The target was the tRNA-binding domain of the phenylalanine--tRNA ligase beta subunit from Streptococcus pyogenes serotype M3.

Here is its sequence: AEGLSKLVVGHVLSCEDVPETHLHLCQVDTGDETPRQIVCGAPNVKAGIKVIVAVPGARIADNYKIKKGKIRGMESLGMICSLQELGLSDSIIPKEFSDGIQILPDEAVPGDAIF

And here is the starting antibody Fv, numbered sequentially along each chain: VH: EVQLVESGGGLVQPGGSLRLSCAASGFYFDTYDMNWVRQAPGKGLEWVGEIKKKSGGYTTHYAESVKGRFTISRDDSKNSLYLQMNSLKTEDTAVYYCARGLIPRAGPQSGNRGLGPWGQGTTVTVSS VL: DIVMTQTPLSLSVTPGQPASISCKSSQSLLNDYGKNALNWVLQKPGQSPQRLIYEASNRASGVPDRFSGSGSGTDFTLKISRVEAEDVGVYYCMQTRGLKTFGQGTKLEIK

The predicted pose of the binder on its target:
């Protein structure tokens, strides 16, 4: 989607399970001076992968605006996105990412703009 | 293009049974919760029940008015949602819609975005 | 079950005039993520329902900006700043905090 300036490449540095939930507490390098803490509910998030991060202020599909906040008491400074959340049709989404976040090639550079 | 097409409606006597189908296309069916909603003639919308997606364990939930009489199932290999209706009552007369539920969840901020898209509906008439 | 009560049940509006519909829930719709699980749905004459508003205030894709939603907890409002002929139909609020339930509907007509 043209003009989306607050979607950036992230590198998941750590990913810890949150007990008794489906959530993961992640530290994500988005090209800033320090990593962003992001709470993620995707089944396929793990340390070491490159991802699409919507930082606070980003707009994604369905006119959804990303805000920083707390999720079960944990600060979250963005969202790690699926392609459906960005508005892509299932007809172009690879099946392996149909119920989870998009994983980018290892060459993707944290902080680079998406789109 | 996302499409939902209901079928199997018709005329049935009280106490009878009927099975509705909803054929889905244009999306990965197994990654979405699915819902049945009905609308009696001249009345408002009434949620009937849901079946969770594959990763949600296919759990079902029902409105109290139909619990014990209706069963929701799905066959992801056929992209199909079903509603088995038993012990039908005249109060079950309605147009029955299938509707796609939650978008695939990637983050805690991606929540329930309502029901949609909806099918065109199939009419069930329960009358003696 | 969470009961959803809409007022008014019917509106008759001159084109270009605003409209406002209230929806009250019997329990708070604020979920564990700090979002109100309240949706607005429109059913135009002869058509299937369609999404308008989710999480109380977010417009679904393709919904004109003359539609706005507001409210929190148990009290919610849908506003149309300038009603157009294409807005006729029945408006429902629907909660997704628990097992889904709809309000009774508000029929919007043009004078």
């Amino acid at each position: 989607a043209e003009g989306l300036s607050k979607l950036v490449v992230g590198h998941v540095l750590s990913c810890e399970d949150v007990p008794e939930t489906h959530l993961h507490l992640c530290q994500v390098d988005t090209g800033d001076e320090t990593p962003r803490q992001i709470v993620c509910g995707a089944p396929n998030v793990k340390a070491g992968i490159k991802v699409i991060v919507a930082v606070p202020g980003a707009r994604i599909a369905d006119n959804y605006k990303i805000k920083k906040g707390k999720i079960r008491g944990m600060e979250s400074l963005g969202m790690i996105c699926s392609l459906q959340e960005l508005g892509l049709s299932d007809s172009i989404i690879p099946k392996e990412f149909s119920d989870g976040i998009q994983i980018l090639p290892d060459e993707a550079v944290p902080g680079d703009a998406i789109f | 293009e996302v499409q939902l097409v209901e079928s199997g409606g018709g005329l049935v006597q009280p106490g009878g049974s009927l099975r509705l189908s909803c054929a889905a296309s244009g999306f990965y069916f197994d990654t979405y919760d699915m819902n049945w909603v009905r609308q009696a003639p001249g009345k408002g919308l009434e949620w009937v029940g849901e079946i969770k997606k594959k990763s949600g364990g296919y759990t079902t939930h029902y409105a109290e008015s139909v619990k014990g009489r209706f069963t929701i199932s799905r066959d992801d290999s056929k992209n199909s949602l079903y509603l088995q209706m038993n012990s039908l009552k005249t109060e079950d007369t309605a147009v029955y819609y299938c509707a796609r539920g939650l978008i695939p969840r990637a983050g805690p901020q991606s929540g329930n975005r309502g029901l949609g898209p909806w099918g065109q509906g199939t009419t069930v008439t329960v009358s003696s | 079950d969470i009961v959803m009560t809409q007022t008014p049940l019917s509106l008759s509006v001159t084109p270009g005039q605003p409209a406002s519909i209230s929806c009250k829930s019997s329990q708070s719709l604020l979920n564990d993520y700090g979002k109100n699980a309240l949706n607005w749905v429109l059913q135009k004459p002869g058509q299937s329902p369609q999404r308008l508003i989710y999480e109380a205030s977010n417009r679904a894709s393709g919904v004109p900006d003359r539609f706005s939603g507001s409210g929190s907890g148990t009290d919610f409002t849908l506003k149309i700043s300038r009603v157009e002929a294409e807005d006729v139909g029945v408006y429902y609020c629907m909660q997704t905090r628990g097992l889904k339930t709809f309000g009774q509907g508000t029929k919007l007509e043009i004078k």

Every structure and binding outcome that follows was predicted by computation, with no experiment behind it.

## Candidate 1

We began with two heavy-chain substitutions, S to R at position 55 and G to A at position 107. Predicted affinity stood above that of the starting design, so this became the running best.

In CDR-H2, the serine's hydrogen bond to target D99 became a salt bridge, and the arginine also rested against target P43. In CDR-H3, the glycine had only grazed the target, whereas alanine met target M79. Both charge pairing and added nonpolar contact could have helped, but their effects were not separated.

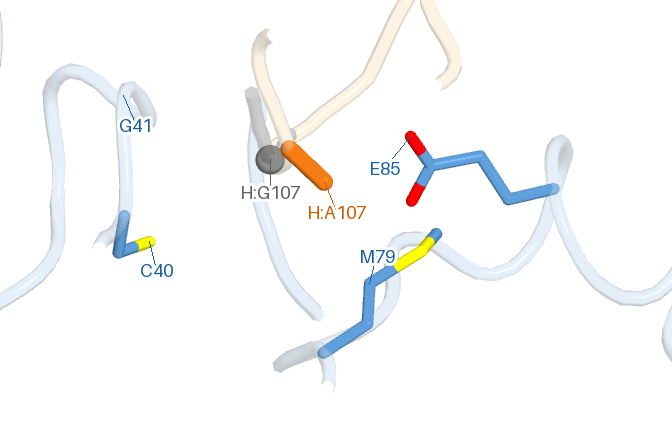
Heavy-chain G to A at position 107, with the old residue gray, the new one orange, and target C40, G41, M79 and E85 blue. The close-ups each come from a single predicted structure, whose polar contacts are dashed; the discussion ignores those that don't recur across predictions.

## Candidate 2

Next came I to P at heavy-chain position 103 and Y to H at light-chain position 54. In terms of predicted binding, this was a large step backward from the running best.

The CDR-H3 proline gave up the isoleucine's contact with target Q84. The framework histidine still touched target Y64, but lost the tyrosine's packing against target D62 and its hydrogen bond to that residue's backbone. Two salt bridges elsewhere also disappeared. Either substitution could have been responsible, and neither was kept.

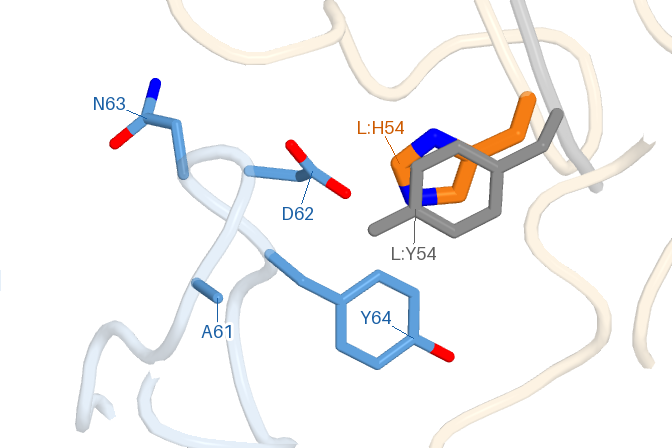
Light-chain Y to H at position 54, beside target A61, D62, N63 and Y64.

## Candidate 3

Given P to L at heavy-chain position 104, predicted binding rose, and the leucine was carried forward.

This CDR-H3 residue moved its contact from target Q84 to E85. Its neighbor R105 settled against target S82 and Q84, and heavy-chain Y32 gained a hydrogen bond to target D90, although heavy-chain Q109 and S110 each lost a hydrogen bond. Proline restricts the backbone, so leucine may have let the loop seat itself better.

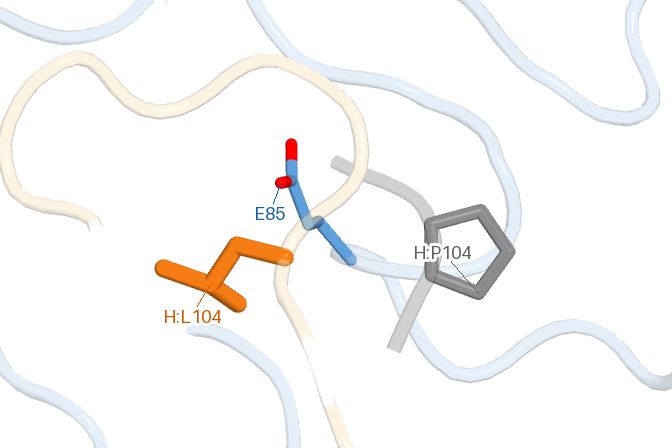
Heavy-chain P to L at position 104 near target E85, with the old binder laid onto the new pose.

## Candidate 4

This candidate combined heavy-chain A to S at position 106 and S to R at position 110 with light-chain D to E at position 32. The prediction was that this was probably a neutral change, and the running best stayed.

In CDR-H3, S106 kept the alanine's backbone hydrogen bonds and added bonds to target E85 and the backbone of target I80. R110 reached target H22, where the serine had had no stable partner. Light-chain position 32 only brushed target R72 with either acid. The new contacts thus brought no evident net gain.

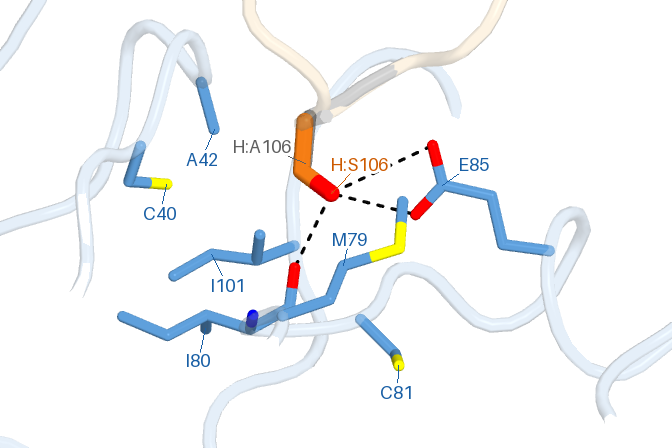
Heavy-chain A to S at position 106, among target residues including M79, I80, C81 and E85.

## Candidate 5

Heavy-chain A to S at position 106 and S to R at position 110 returned, now with light-chain E to Y at position 55. The modelled complex seemed more tightly bound, and all three joined the running best.

The heavy-chain pair made the same contacts as in candidate 4. In CDR-L2, tyrosine lay against target Y64, which the glutamate had hardly reached, and heavy-chain L104 picked up target M79. The comparison suggested that an aromatic partner for Y64 made the difference, though the two candidates also differed at light-chain position 32.

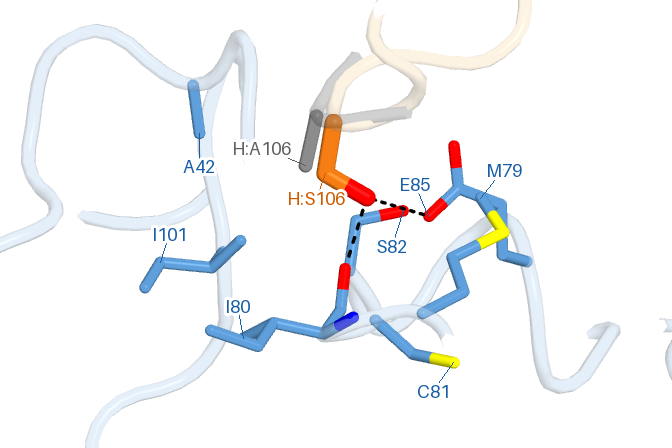
Heavy-chain A to S at position 106, with target residues including I80, S82 and E85.

## Candidate 6

After L to P at heavy-chain position 104, predicted affinity stood far below that of the running best, so leucine stayed.

Leucine had by now been touching target Y64, M79 and E85, while proline only skimmed E85. Heavy-chain R105 lost contacts with target S98 and D99, and heavy-chain R113 lost its salt bridge to target D62. This lone reversal suggested that leucine both filled a partly nonpolar patch and supported the surrounding loop.

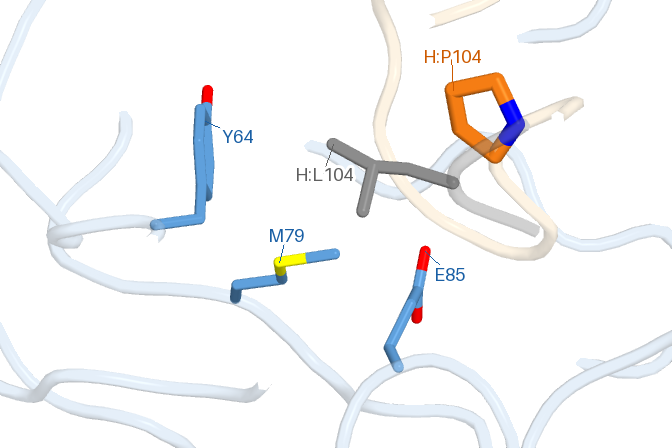
Heavy-chain L to P at position 104, beside target Y64, M79 and E85.

## Candidate 7

Here the heavy chain carried L to P at position 104 and R to S at position 110. For computed binding, the pair was a major setback from the running best, and it was discarded.

Proline contacted target S82 and Q84 in place of the leucine's partners. Serine met target Y64 and E85 instead of H22, and heavy-chain R105 lost several contacts. The alternative arrangement apparently could not make up for removing leucine.

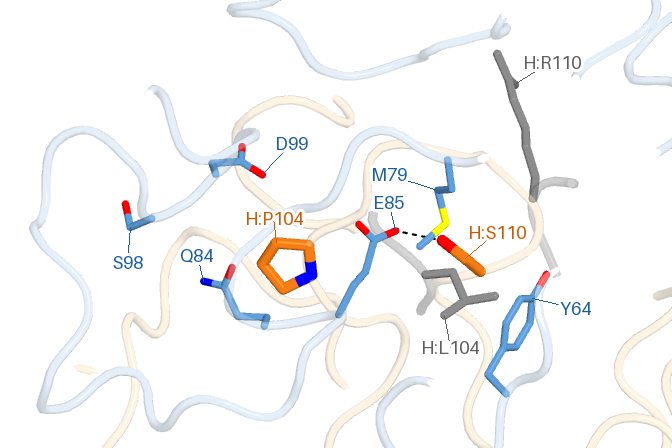
Heavy-chain L to P at position 104 and R to S at position 110 near target Y64, M79, Q84 and E85, with the old binder laid onto the new pose.

## Candidate 8

The substitutions were heavy-chain T to S at position 31 and S to Y at position 106, plus light-chain R to K at position 59. Predicted binding dropped sharply, and none was retained.

The tyrosine spread across target G41, A42, P43, S82 and G100 and made new hydrogen bonds, but gave up the serine's side-chain bonds to target I80 and E85. In CDR-H1, S31 no longer leaned on target S98 and D99, and in CDR-L2, K59 lost a backbone hydrogen bond to target N63. Heavy-chain K53 also lost its salt bridge to target D99. The bulky ring may have displaced its neighbors, though it could not be blamed alone.

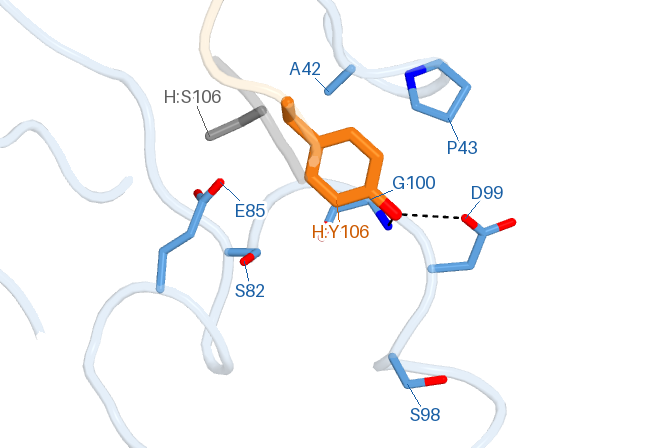
Heavy-chain S to Y at position 106, among target residues including A42, P43, S82, E85 and D99.

## Candidate 9

Then came R to G at heavy-chain position 110 and Y to F at light-chain position 33. As modelled, this was probably neither a better nor a worse binder, and the running best was unchanged.

Glycine abandoned target H22, while the CDR-L1 phenylalanine kept target I71 but lost R72. Neither the arginine's reach nor the tyrosine's hydroxyl therefore looked essential.

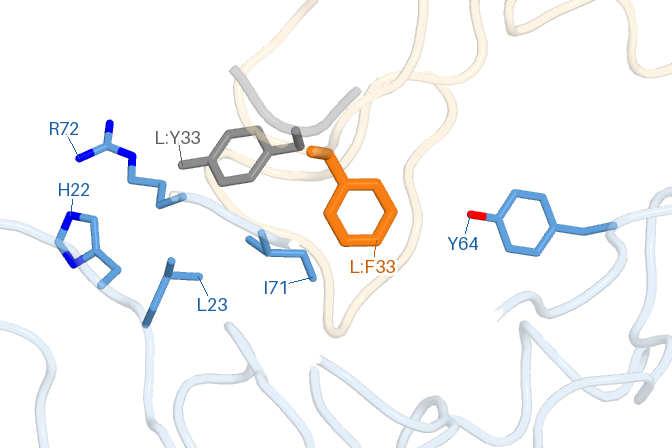
Light-chain Y to F at position 33, with target H22, L23, Y64, I71 and R72.

## Candidate 10

With light-chain Y to F at position 54 and N to Y at position 58, the predicted complex seemed much more loosely bound. Both were left behind.

Phenylalanine preserved the packing against target D62 and Y64 but had no hydroxyl for the D62 backbone. In CDR-L2, position 58 traded a hydrogen bond to the target N63 backbone for contact with Y64. Heavy-chain L104 also slipped off target M79. As in candidate 2, bonding to this stretch of backbone appeared valuable, although position 54 was not changed alone in either.

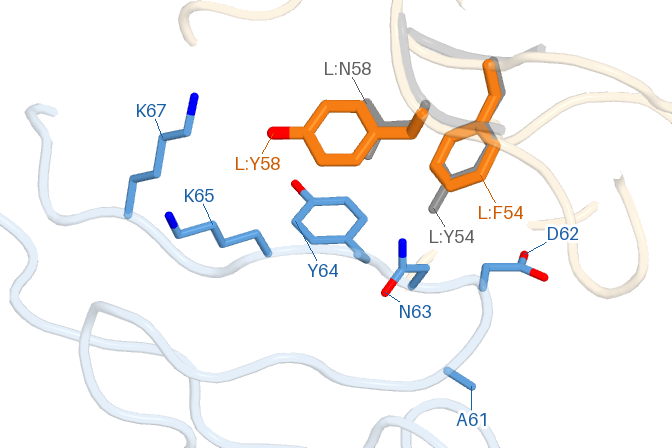
Light-chain Y to F at position 54 and N to Y at position 58, near target D62, N63 and Y64.

## Candidate 11

The heavy chain received T to N at position 31, P to F at position 108 and R to Y at position 110. Expected affinity stood below that of the running best, which remained in place.

Asparagine added hydrogen bonds to target S98. Position 108 left the hydrophobic target pair V39 and I71 for H22 and G41, while position 110 moved from H22 to I71. Elsewhere, bonds to target D90 and D99 were lost. A rearranged CDR-H3 may have cost more than the new bonds supplied.

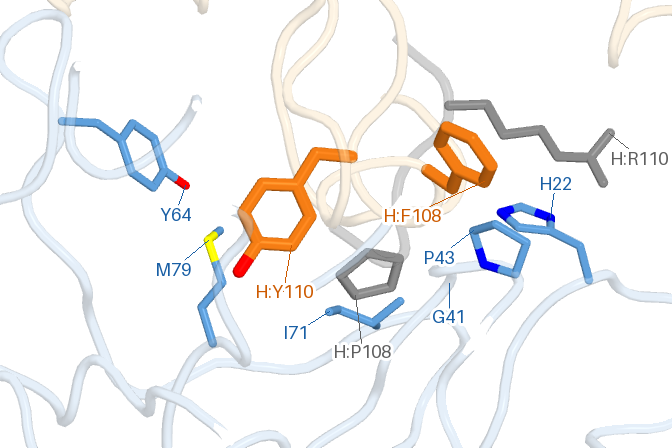
Heavy-chain P to F at position 108 and R to Y at position 110 near target H22, G41 and I71, with the old binder laid onto the new pose.

## Candidate 12

In terms of predicted binding, Y to M at heavy-chain position 32 was a step backward from the running best, so tyrosine stayed.

This CDR-H1 tyrosine had donated a hydrogen bond to target D90. Methionine, which has no such donor, found no lasting contact, and heavy-chain F27 lost D90 too. Because the substitution came alone, it pointed to the tyrosine as a support for this part of the interface.

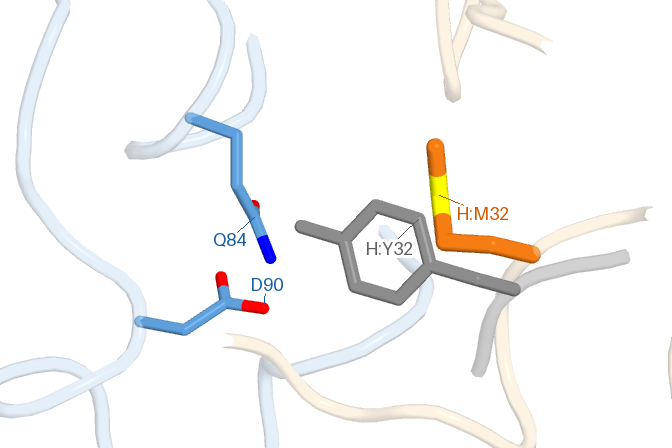
Heavy-chain Y to M at position 32, beside target Q84 and D90.

## Candidate 13

Given R to N at heavy-chain position 110 and Y to E at light-chain position 55, computed binding dropped, and neither was adopted.

Asparagine did not hold target H22, glutamate scarcely met target Y64, and heavy-chain L104 lost target M79. Since candidate 9 had tolerated losing the arginine, the missing tyrosine was the likelier cause, in agreement with candidate 5.

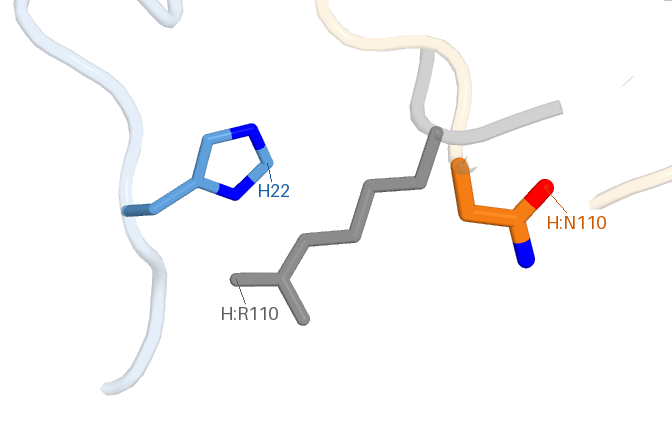
Heavy-chain R to N at position 110, beside target H22.

## Candidate 14

This one paired P to V at heavy-chain position 108 with K to Y at light-chain position 35. By prediction it was probably a worse binder, and it was set aside.

Valine touched target L23 instead of V39 and I71. In CDR-L1, the lysine had both hydrogen-bonded to target Y64 and lain against it, whereas tyrosine did neither. Heavy-chain L104 again lost target M79. Either substitution could have accounted for the decline.

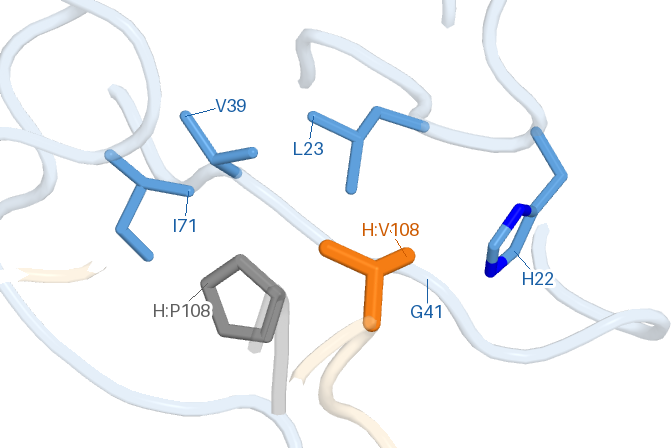
Heavy-chain P to V at position 108, with target H22, L23, V39, G41 and I71.

## Candidate 15

With heavy-chain R to G at position 55, R to F at position 105 and A to G at position 107, the modelled complex seemed far more loosely bound. The running best stood.

Both arginines had formed salt bridges with target D99. G55 made no stable contact, and F105 kept only target Q84 and a backbone bond to E85. Position 107 made little contact either way, so the loss of positive charge around D99 was the most plausible explanation.

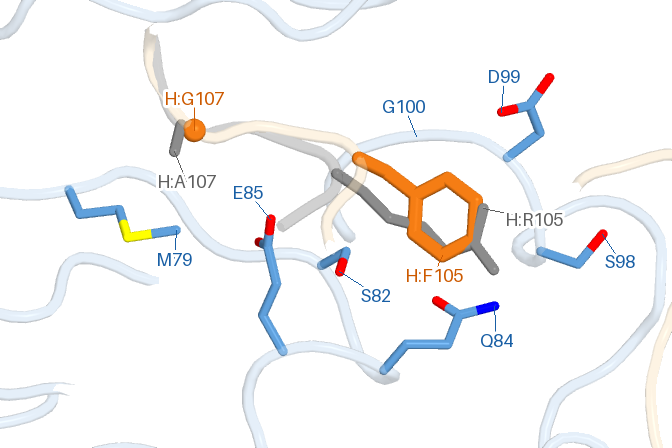
Heavy-chain R to F at position 105 and A to G at position 107, near target M79, Q84, E85, S98 and D99.

## Candidate 16

Heavy-chain T to I at position 31 and P to L at position 108 came with light-chain A to P at position 60. Predicted affinity stood far below that of the running best, and none was kept.

Isoleucine preserved the contacts with target S98 and D99, and the CDR-L2 proline remained peripheral, like the alanine. Leucine, however, left target V39 and I71 for A42 and P43, and bonds to target D90, S98 and D99 disappeared elsewhere. Proline at 108 may have held CDR-H3 in a useful shape, although it was never replaced alone.

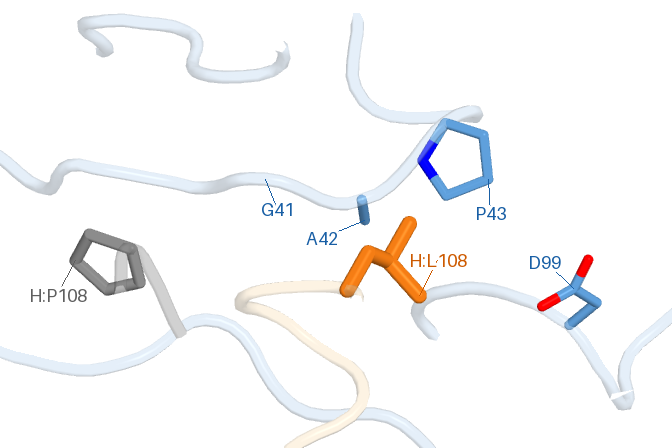
Heavy-chain P to L at position 108 near target G41, A42, P43 and D99, with the old binder laid onto the new pose.

## What the predictions favored

The best design overall was candidate 5, with this sequence: VH: EVQLVESGGGLVQPGGSLRLSCAASGFYFDTYDMNWVRQAPGKGLEWVGEIKKKRGGYTTHYAESVKGRFTISRDDSKNSLYLQMNSLKTEDTAVYYCARGLILRSAPQRGNRGLGPWGQGTTVTVSS VL: DIVMTQTPLSLSVTPGQPASISCKSSQSLLNDYGKNALNWVLQKPGQSPQRLIYYASNRASGVPDRFSGSGSGTDFTLKISRVEAEDVGVYYCMQTRGLKTFGQGTKLEIK

It carried heavy-chain S to R at position 55, P to L at position 104, A to S at position 106, G to A at position 107 and S to R at position 110, along with light-chain E to Y at position 55. It was predicted to bind far better than the start, with a confidently modelled interface.

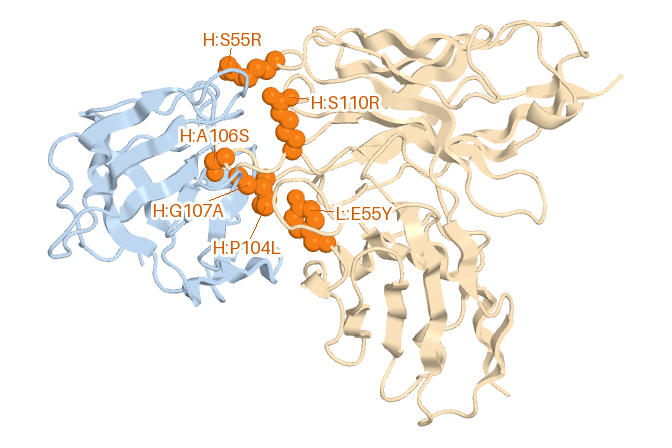
The whole final complex, with the target pale blue, the binder pale orange, and side chains that differ from the start as orange spheres.

So what did this target want? The predictions favored positive charge around target D99, supplied by heavy-chain K53, R55 and R105, and a hydrogen-bonding tyrosine at heavy-chain position 32 for target D90. In CDR-H3, they favored leucine at 104 against target Y64, M79 and E85, a small residue at 106, and proline at 108 against target V39 and I71. Position 110 seemed more forgiving.

Around target D62, N63 and Y64, they favored aromatic packing from light-chain Y54 and Y55, together with hydrogen bonds from light-chain K35, Y54 and N58. Light-chain R51 and heavy-chain R113 paired with the charge of D62.

The clearest things to avoid, each tested alone, were proline at heavy-chain position 104 and methionine at heavy-chain position 32. With less certainty about individual residues, the predictions also argued against removing the arginines at target D99, replacing heavy-chain P108, or trading the hydrogen bonds of heavy-chain S106 and light-chain Y54 and N58 for more packing.